The target is a BlaI/MecI family transcriptional repressor from Gammaproteobacteria, or possibly one domain of it.

Target sequence: MNNLPKPTKTELAILNIMWMISPATVRQIHEEIIKNGKTSYTTTLKMLQVMHQKGLVTRNSENKAHIYDPTLTKKATQRQMLEDLKNRLFGGSISSLVLQALGTNKTTKQSELDEIKALLDKVEENN

Starting nanobody, numbered sequentially along the chain: QVQLVESGGGLVQPGRSLRLSCAASGYDFGPYRKAWYRQAPGKQRELVASIGANDRLYYADSVKGRFTISRDNGKNTVYLQMNSLKPEDTAVYYCNVGHSEYWGQGTQVTVSS

Computed backbone of the complex, before any changes:
Amino acid sequence: MNNLPKPTKTELAILNIMWMISPATVRQIHEEIIKNGKTSYTTTLKMLQVMHQKGLVTRNSENKAHIYDPTLTKKATQRQMLEDLKNRLFGGSISSLVLQALGTNKTTKQSELDEIKALLDKVEENN
Amino acid sequence: QVQLVESGGGLVQPGRSLRLSCAASGYDFGPYRKAWYRQAPGKQRELVASIGANDRLYYADSVKGRFTISRDNGKNTVYLQMNSLKPEDTAVYYCNVGHSEYWGQGTQVTVSS
């Protein structure tokens, strides 16, 4: 039950919209998608149908329309994708993943660094 | 073993209130969408209320202003407070947390004079 399939890049883009606006109809989600690109209504519908079959979204009827909700929180999805990346590319090493992320992020702000330091201090206290 | 157990149903007169509970065991339901559905005899199961995975609340038009969904993630429990009950609310009520593959026995709510 707790092991939902990992969303594809396109599915994640749809989920980001849904975390913002769901519960929503296909039309409402489609209108958000086309603000940043060209996609047919039929393509949006097919993507949501596939995502429903995979369990990434729930679908319910209301007022003669289907409404869609994401199954899982954004935070839980982030954790799932990070865990997968850690295991597949970094040999299960959280430190390797974090070092690579920090090493490639040239725009890391001091406020972000201070937040990271505070989190590390909190983790050390709990250990 | 994953389980969802609904309780709190009963027979009540119109205008009265009931509070339904749904306890989840075998997994942490915190990160999942939480919802109450109902099914009257001969009708399809319909969404009554939900707390989305984005924390947005939803209520069917037929229950707005009368029903309130809530949760206690620490107790792995979701609630439905049903006020001003009407005969039309008579149904078996089911909770759902996450993917909708599991539908237990539910809890019967009967509103009758």

Every structure and binding outcome here is a computer prediction, and none has been measured.

In the first step, making Y58W in this binder leaves predicted binding about where it was. Tyr58, in the binder's CDR2, lies against target Pro23, Glu62 and Ile67 and forms a hydrogen bond with Glu62. Tryptophan retains only the contact with Pro23, which suggests that another aromatic ring can serve here without that bond. The starting design remains the reference, the best design so far, on which each substitution is made.

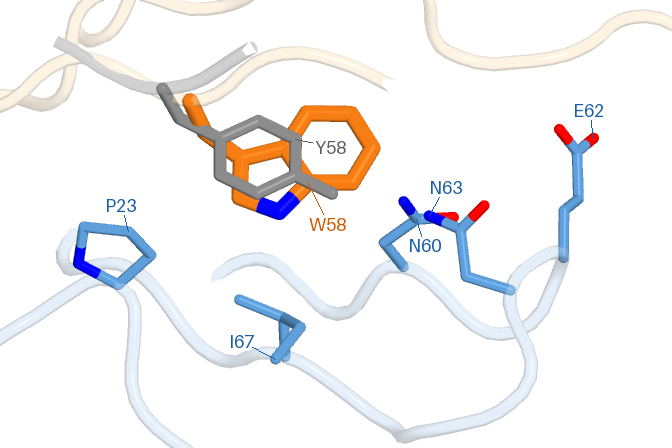
Y58W near target Pro23, Glu62 and Ile67, with the old side chain in gray, the new one in orange and target residues in blue. Throughout, dashed lines are the polar contacts of just the one model drawn; the description keeps to bonds found in a majority of the models.

The modelled interaction of the G52Q variant loses a great deal of strength against the reference. Gly52 of CDR2 just grazes Asp69, on a target strand, and with glutamine the binder has no reliably predicted placement. Glycine may be needed because there is little room, or because the loop depends on its backbone flexibility. It stays.

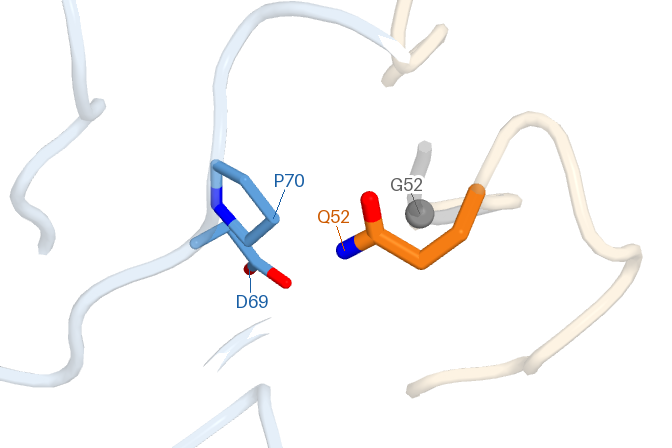
G52Q superimposed on the reference pose, beside target Asp69 and Pro70.

H99N brings no real change in predicted binding. The binder's His99, in CDR3, rests on target Gly55, whereas the smaller asparagine only brushes Gly55, Thr58 and Thr71. The packing of the ring seems to contribute little, and the reference is unchanged.

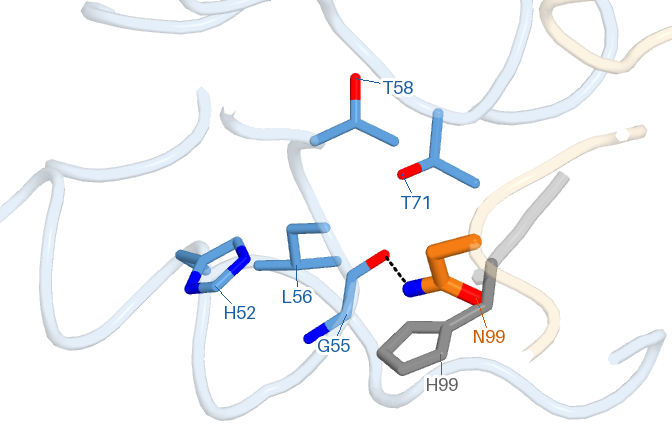
H99N with target Gly55, Thr58 and Thr71 nearby.

Y27V is likely a wash. Tyr27 of CDR1 leans on Met1, at the very start of the target chain, and valine makes no lasting contact with the target. Chain ends are often mobile, which may be why this contact can be lost so cheaply. Tyrosine is retained.

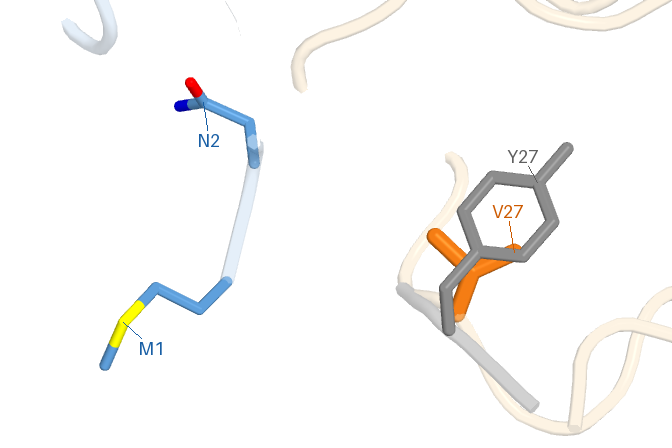
Y27V beside target Met1 and Asn2.

Next to the reference, the Y32F variant is predicted to bind about equally well. Tyr32 of CDR1 sits against the target loop residues Asn2, Thr71 and Leu72, with a hydrogen bond to Asn2. Phenylalanine, lacking the hydroxyl, gives up that bond and the Thr71 contact but still meets Asn2 and Leu72. The hydroxyl appears dispensable, though removing it earns nothing and the reference stands.

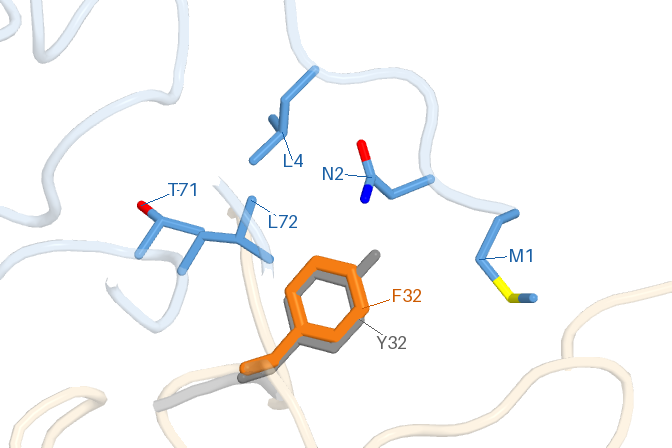
Y32F among target Asn2, Thr71 and Leu72.

If the same position is enlarged with Y32W, computed binding again stays put. Tryptophan loses the hydrogen bond to Asn2, but covers Asn2, Thr71 and Leu72 and reaches target Leu4. Elsewhere, binder Arg33 gains packing against Thr71 and binder Arg56 against Pro23. The site evidently accepts aromatic rings of different sizes without rewarding the extra contact, so Tyr32 remains.

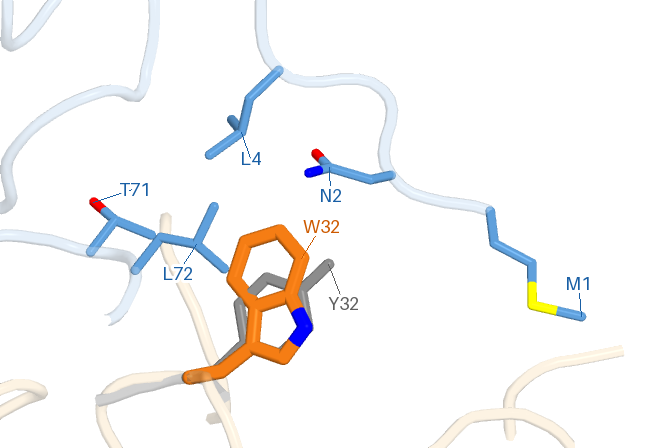
Y32W among target Asn2, Leu4, Thr71 and Leu72.

With Y58R, the predicted interaction falls far below that of the reference. Arginine might seem a natural partner for target Glu62, but the tyrosine's contacts with Pro23, Glu62 and Ile67 give way to a complex that cannot be modelled with confidence. Since tryptophan is tolerated here, the position probably needs a broad ring against Pro23, which a flexible, charged chain does not supply. The substitution is dropped.

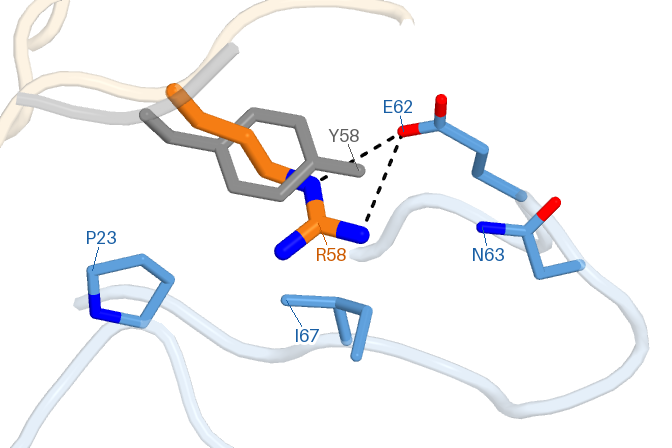
Y58R near target Pro23, Glu62 and Ile67.

S50Y gives a far worse binder in the prediction. Like Gly52, the small Ser50 of CDR2 makes only glancing contact with target Asp69, and tyrosine leaves the binder without a dependable pose. Crowding is a plausible cause, as both residues face the aspartate that forms a salt bridge with binder Arg33. Light contact need not mean spare room, and serine is kept.

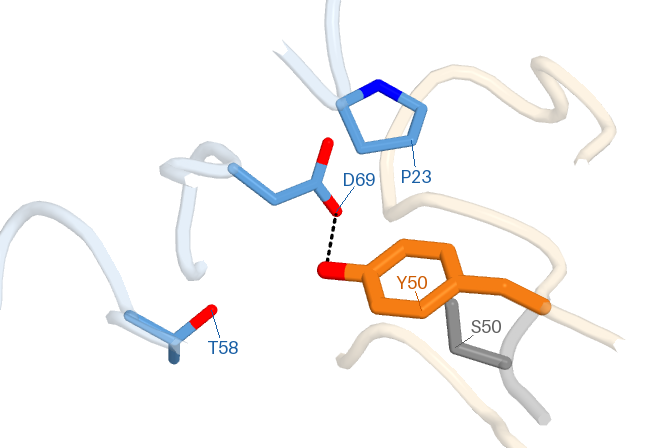
S50Y with target Pro23, Thr58 and Asp69.

F29V is likely an improvement. Neither phenylalanine nor valine at this CDR1 position touches the target steadily, and the only contact gained is between binder Tyr102 and target Met1. The contacts do not really explain the result, although a smaller side chain might let CDR1 settle differently. The F29V variant becomes the reference.

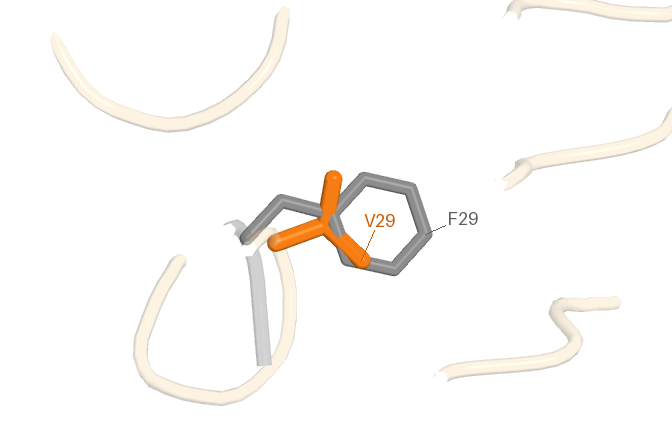
F29V, with no target residue close enough to be drawn.

Compared with this new reference, the P31D variant is predicted to bind better. Pro31 of CDR1 makes a hydrogen bond with target Thr73, backbone to backbone. Aspartate preserves it, adds packing against Ala76 and forms a salt bridge with Arg79, both on a target helix. Pairing a carboxylate with that positive charge is the probable source of the gain, which comes even though target Met1 loses its backbone hydrogen bond to binder Tyr32 and its contact with binder Tyr102. The reference now carries F29V and P31D.

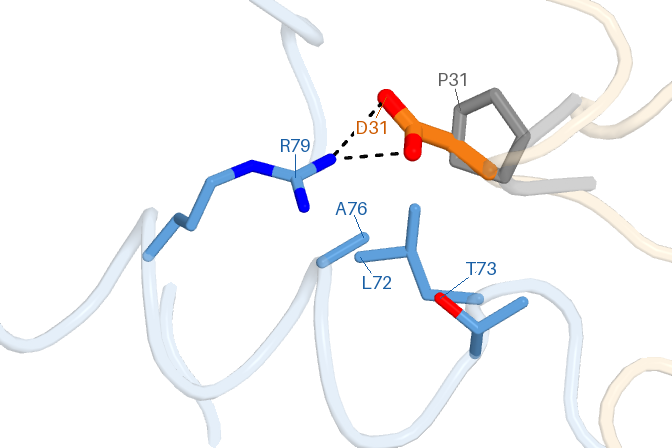
P31D beside target Thr73, Ala76 and Arg79.

If G98H is added, predicted binding goes down. Gly98 of CDR3 skims target Thr58 and Thr71, while histidine skims only Thr71 and forms nothing new. That small difference hardly accounts for the loss, and the ring may instead disturb the shape of the loop. Glycine is retained.

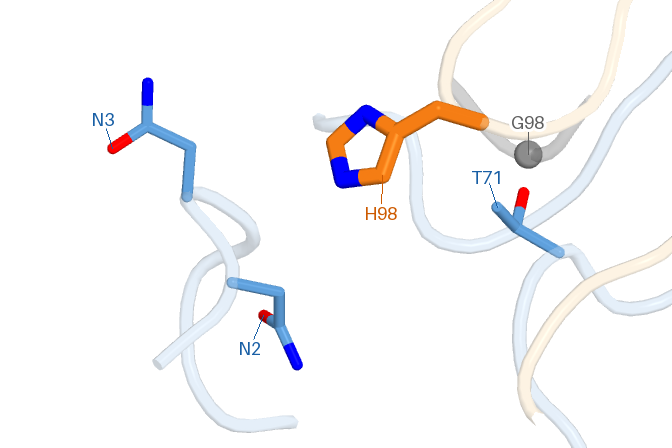
G98H near target Asn2, Asn3 and Thr71.

The modelled interaction of the G30S variant keeps roughly the strength of the reference. At this CDR1 position, serine and glycine alike only graze target Thr73. A hydrogen bond appears elsewhere, from binder Arg56 to the backbone of target Ile21, but brings no evident benefit, and the substitution is not adopted.

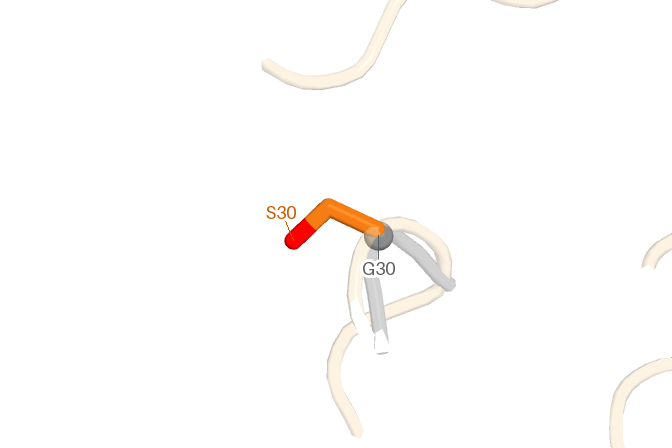
G30S, with no target residue within drawing range.

G30R, too, makes no appreciable difference to predicted binding. Despite its length and charge, arginine has the same faint contact with Thr73 as glycine and finds no partner on the target. The side chain presumably points toward solvent. The reference stays as it is.

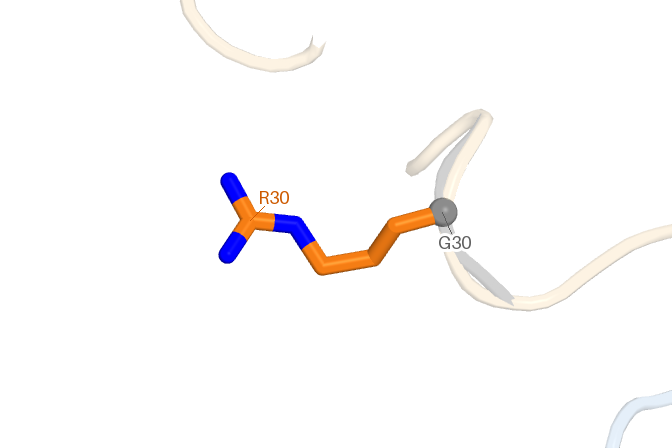
G30R, shown without target residues because none lies close enough.

N54S is expected to be a wash. Asn54 of CDR2 packs against target Trp19 and forms hydrogen bonds to the backbone of Met18, Trp19 and Ser22, where a helix runs into a loop. The shorter serine keeps only the bond to Trp19, but binder Arg56 now bonds to the backbone of Met18 and Trp19, perhaps making up the difference. Binder Tyr27 also picks up target Met1, while binder Ala53 loses target Leu72. Asparagine remains in the reference.

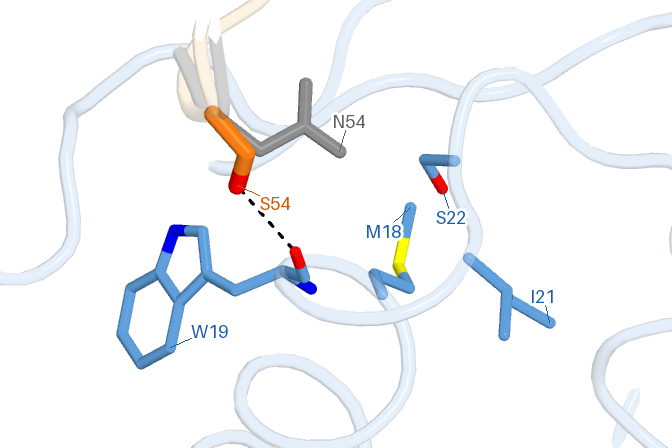
N54S beside target Met18, Trp19, Ile21 and Ser22.

Set against the reference, the G30I variant binds about equally well in the model. Isoleucine, like the glycine it replaces, scarcely reaches target Thr73. With polar, charged and now branched hydrophobic side chains all neutral, position 30 appears to have little say in recognition, and Gly30 stays.

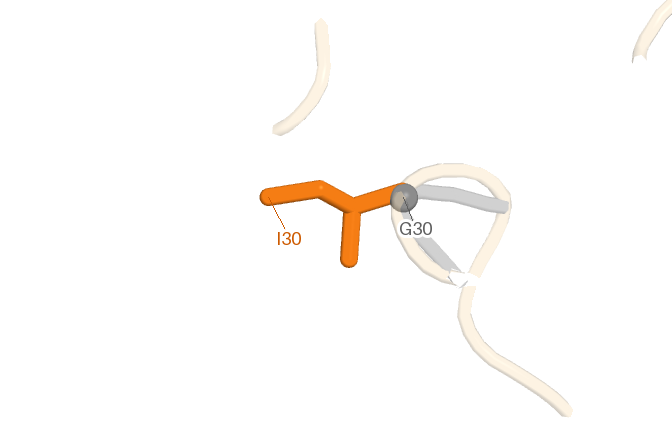
G30I, with no target residue near enough to appear.

Making R33H lowers predicted binding. Arg33 of CDR1 lies across the target strand residues Thr58 and Asp69, with a hydrogen bond to the former and a salt bridge to the latter, while its backbone bonds to that of Thr71. Histidine keeps the backbone bond and packs against all these residues, but loses both polar interactions of the side chain. Being shorter and mostly uncharged, it seems a poor partner for Asp69, and it is not carried forward.

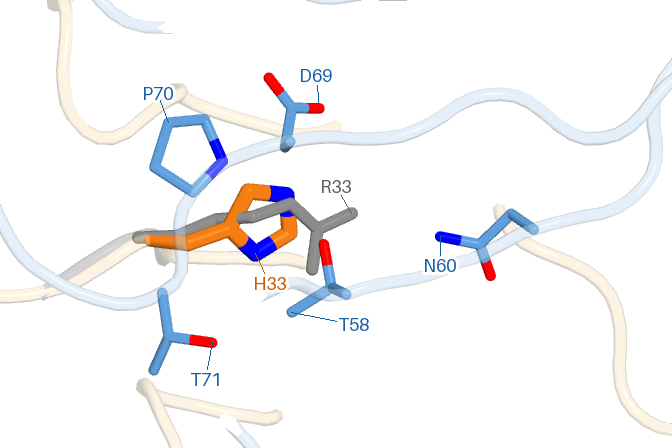
R33H facing target Thr58, Asp69 and Thr71.

The computed interaction of the R33L variant also loses strength against the reference. Leucine retains the backbone bond to Thr71 and touches Asp69, but has no salt bridge and no contact with Thr58. New packing of binder Val2, Tyr27 and Tyr32 on target Met1 does not make up for this. Both replacements point to the arginine's charge and hydrogen bonding as what matters, so Arg33 is kept.

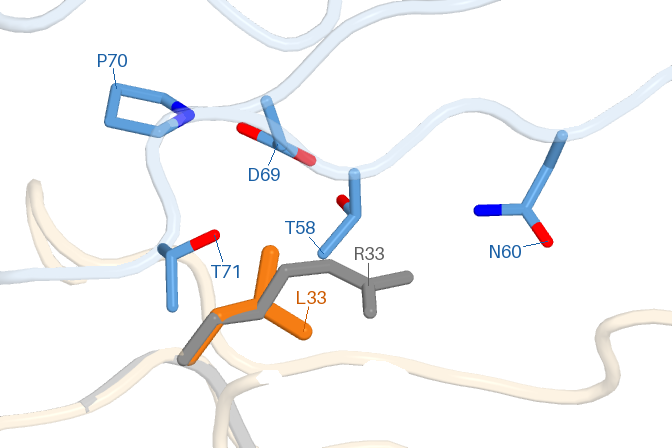
R33L facing target Thr58, Asp69 and Thr71.

D31Y yields a worse binder by prediction. Tyrosine preserves the backbone bond to target Thr73 and the packing on Ala76, but cannot form the salt bridge with Arg79. Proline and tyrosine both lack that pairing and both fall behind aspartate, which supports the inference that the negative charge is what pays. Asp31 stays.

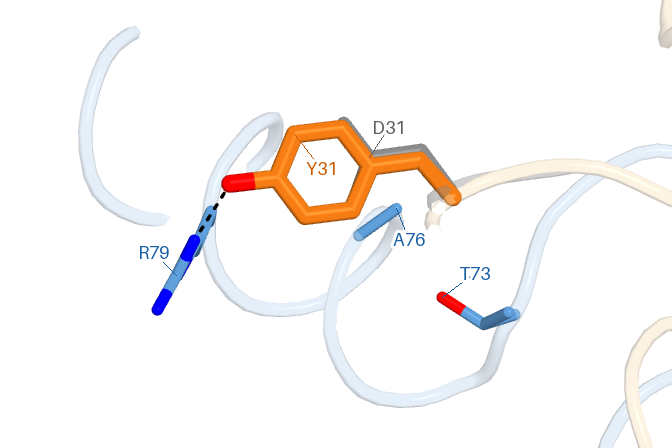
D31Y beside target Thr73, Ala76 and Arg79.

Y102E is likely neutral. Tyr102 of CDR3 has no persistent contact with the target in the current reference, and glutamate makes none either. An added negative charge apparently does little without a partner in reach, and the reference is unchanged.

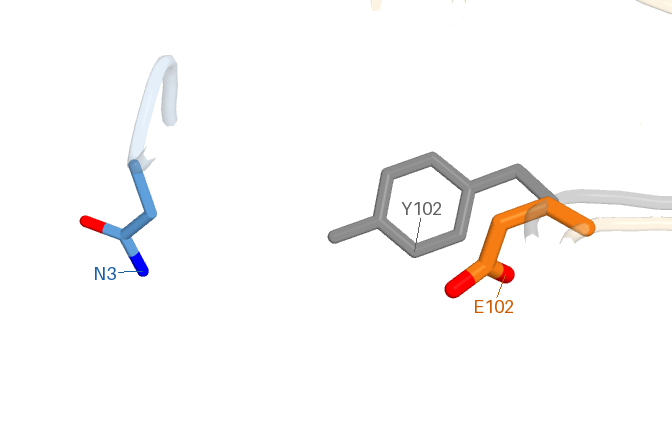
Y102E near target Asn3.

The best design overall carries F29V and P31D. It is predicted to bind far better than the starting nanobody, although confidence in its modelled interface is only moderate.

Final sequence: QVQLVESGGGLVQPGRSLRLSCAASGYDVGDYRKAWYRQAPGKQRELVASIGANDRLYYADSVKGRFTISRDNGKNTVYLQMNSLKPEDTAVYYCNVGHSEYWGQGTQVTVSS

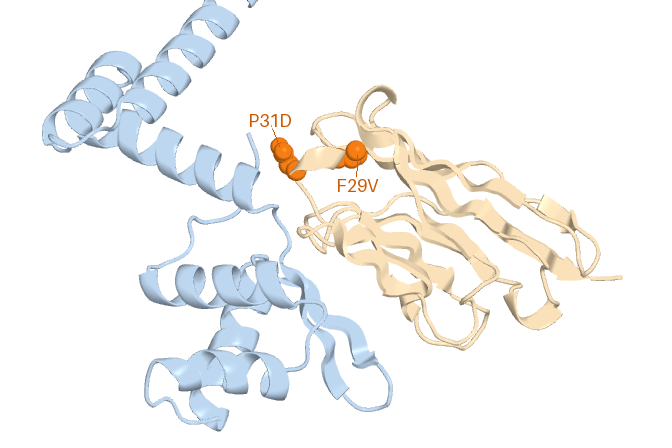
The whole final complex, with the target in pale blue, the binder in pale orange and the side chains that differ from the start as orange spheres.

For this target, the predictions favor a CDR1 that presents matched charges: aspartate at binder position 31 for target Arg79, and arginine at 33 for target Asp69 and Thr58. The backbone at these positions bonds to target Thr73 and Thr71. Between them, position 32 accepts any of the aromatic rings tried against Asn2 and Leu72, while valine is preferred to phenylalanine at 29 for reasons the contacts leave open.

In CDR2, the predictions favor an aromatic residue at 58, near target Pro23 and Glu62, and tolerate either asparagine or serine at 54 to bond with the backbone around Trp19. Binder Ala53 against target Pro70, Leu72 and Thr73, binder Arg56 by Met20 and Pro23, and framework Tyr37 and Leu47 against Asn60 also belong to the interface, but their preferences are untested.

The changes to avoid, by these predictions, are larger side chains in place of binder Ser50, Gly52 or Gly98, arginine at 58, and the loss of either salt bridge. The substitutions tried at 27, 30, 99 and 102 make little difference, and extra packing on the target's N-terminus is no reliable guide to better predicted binding.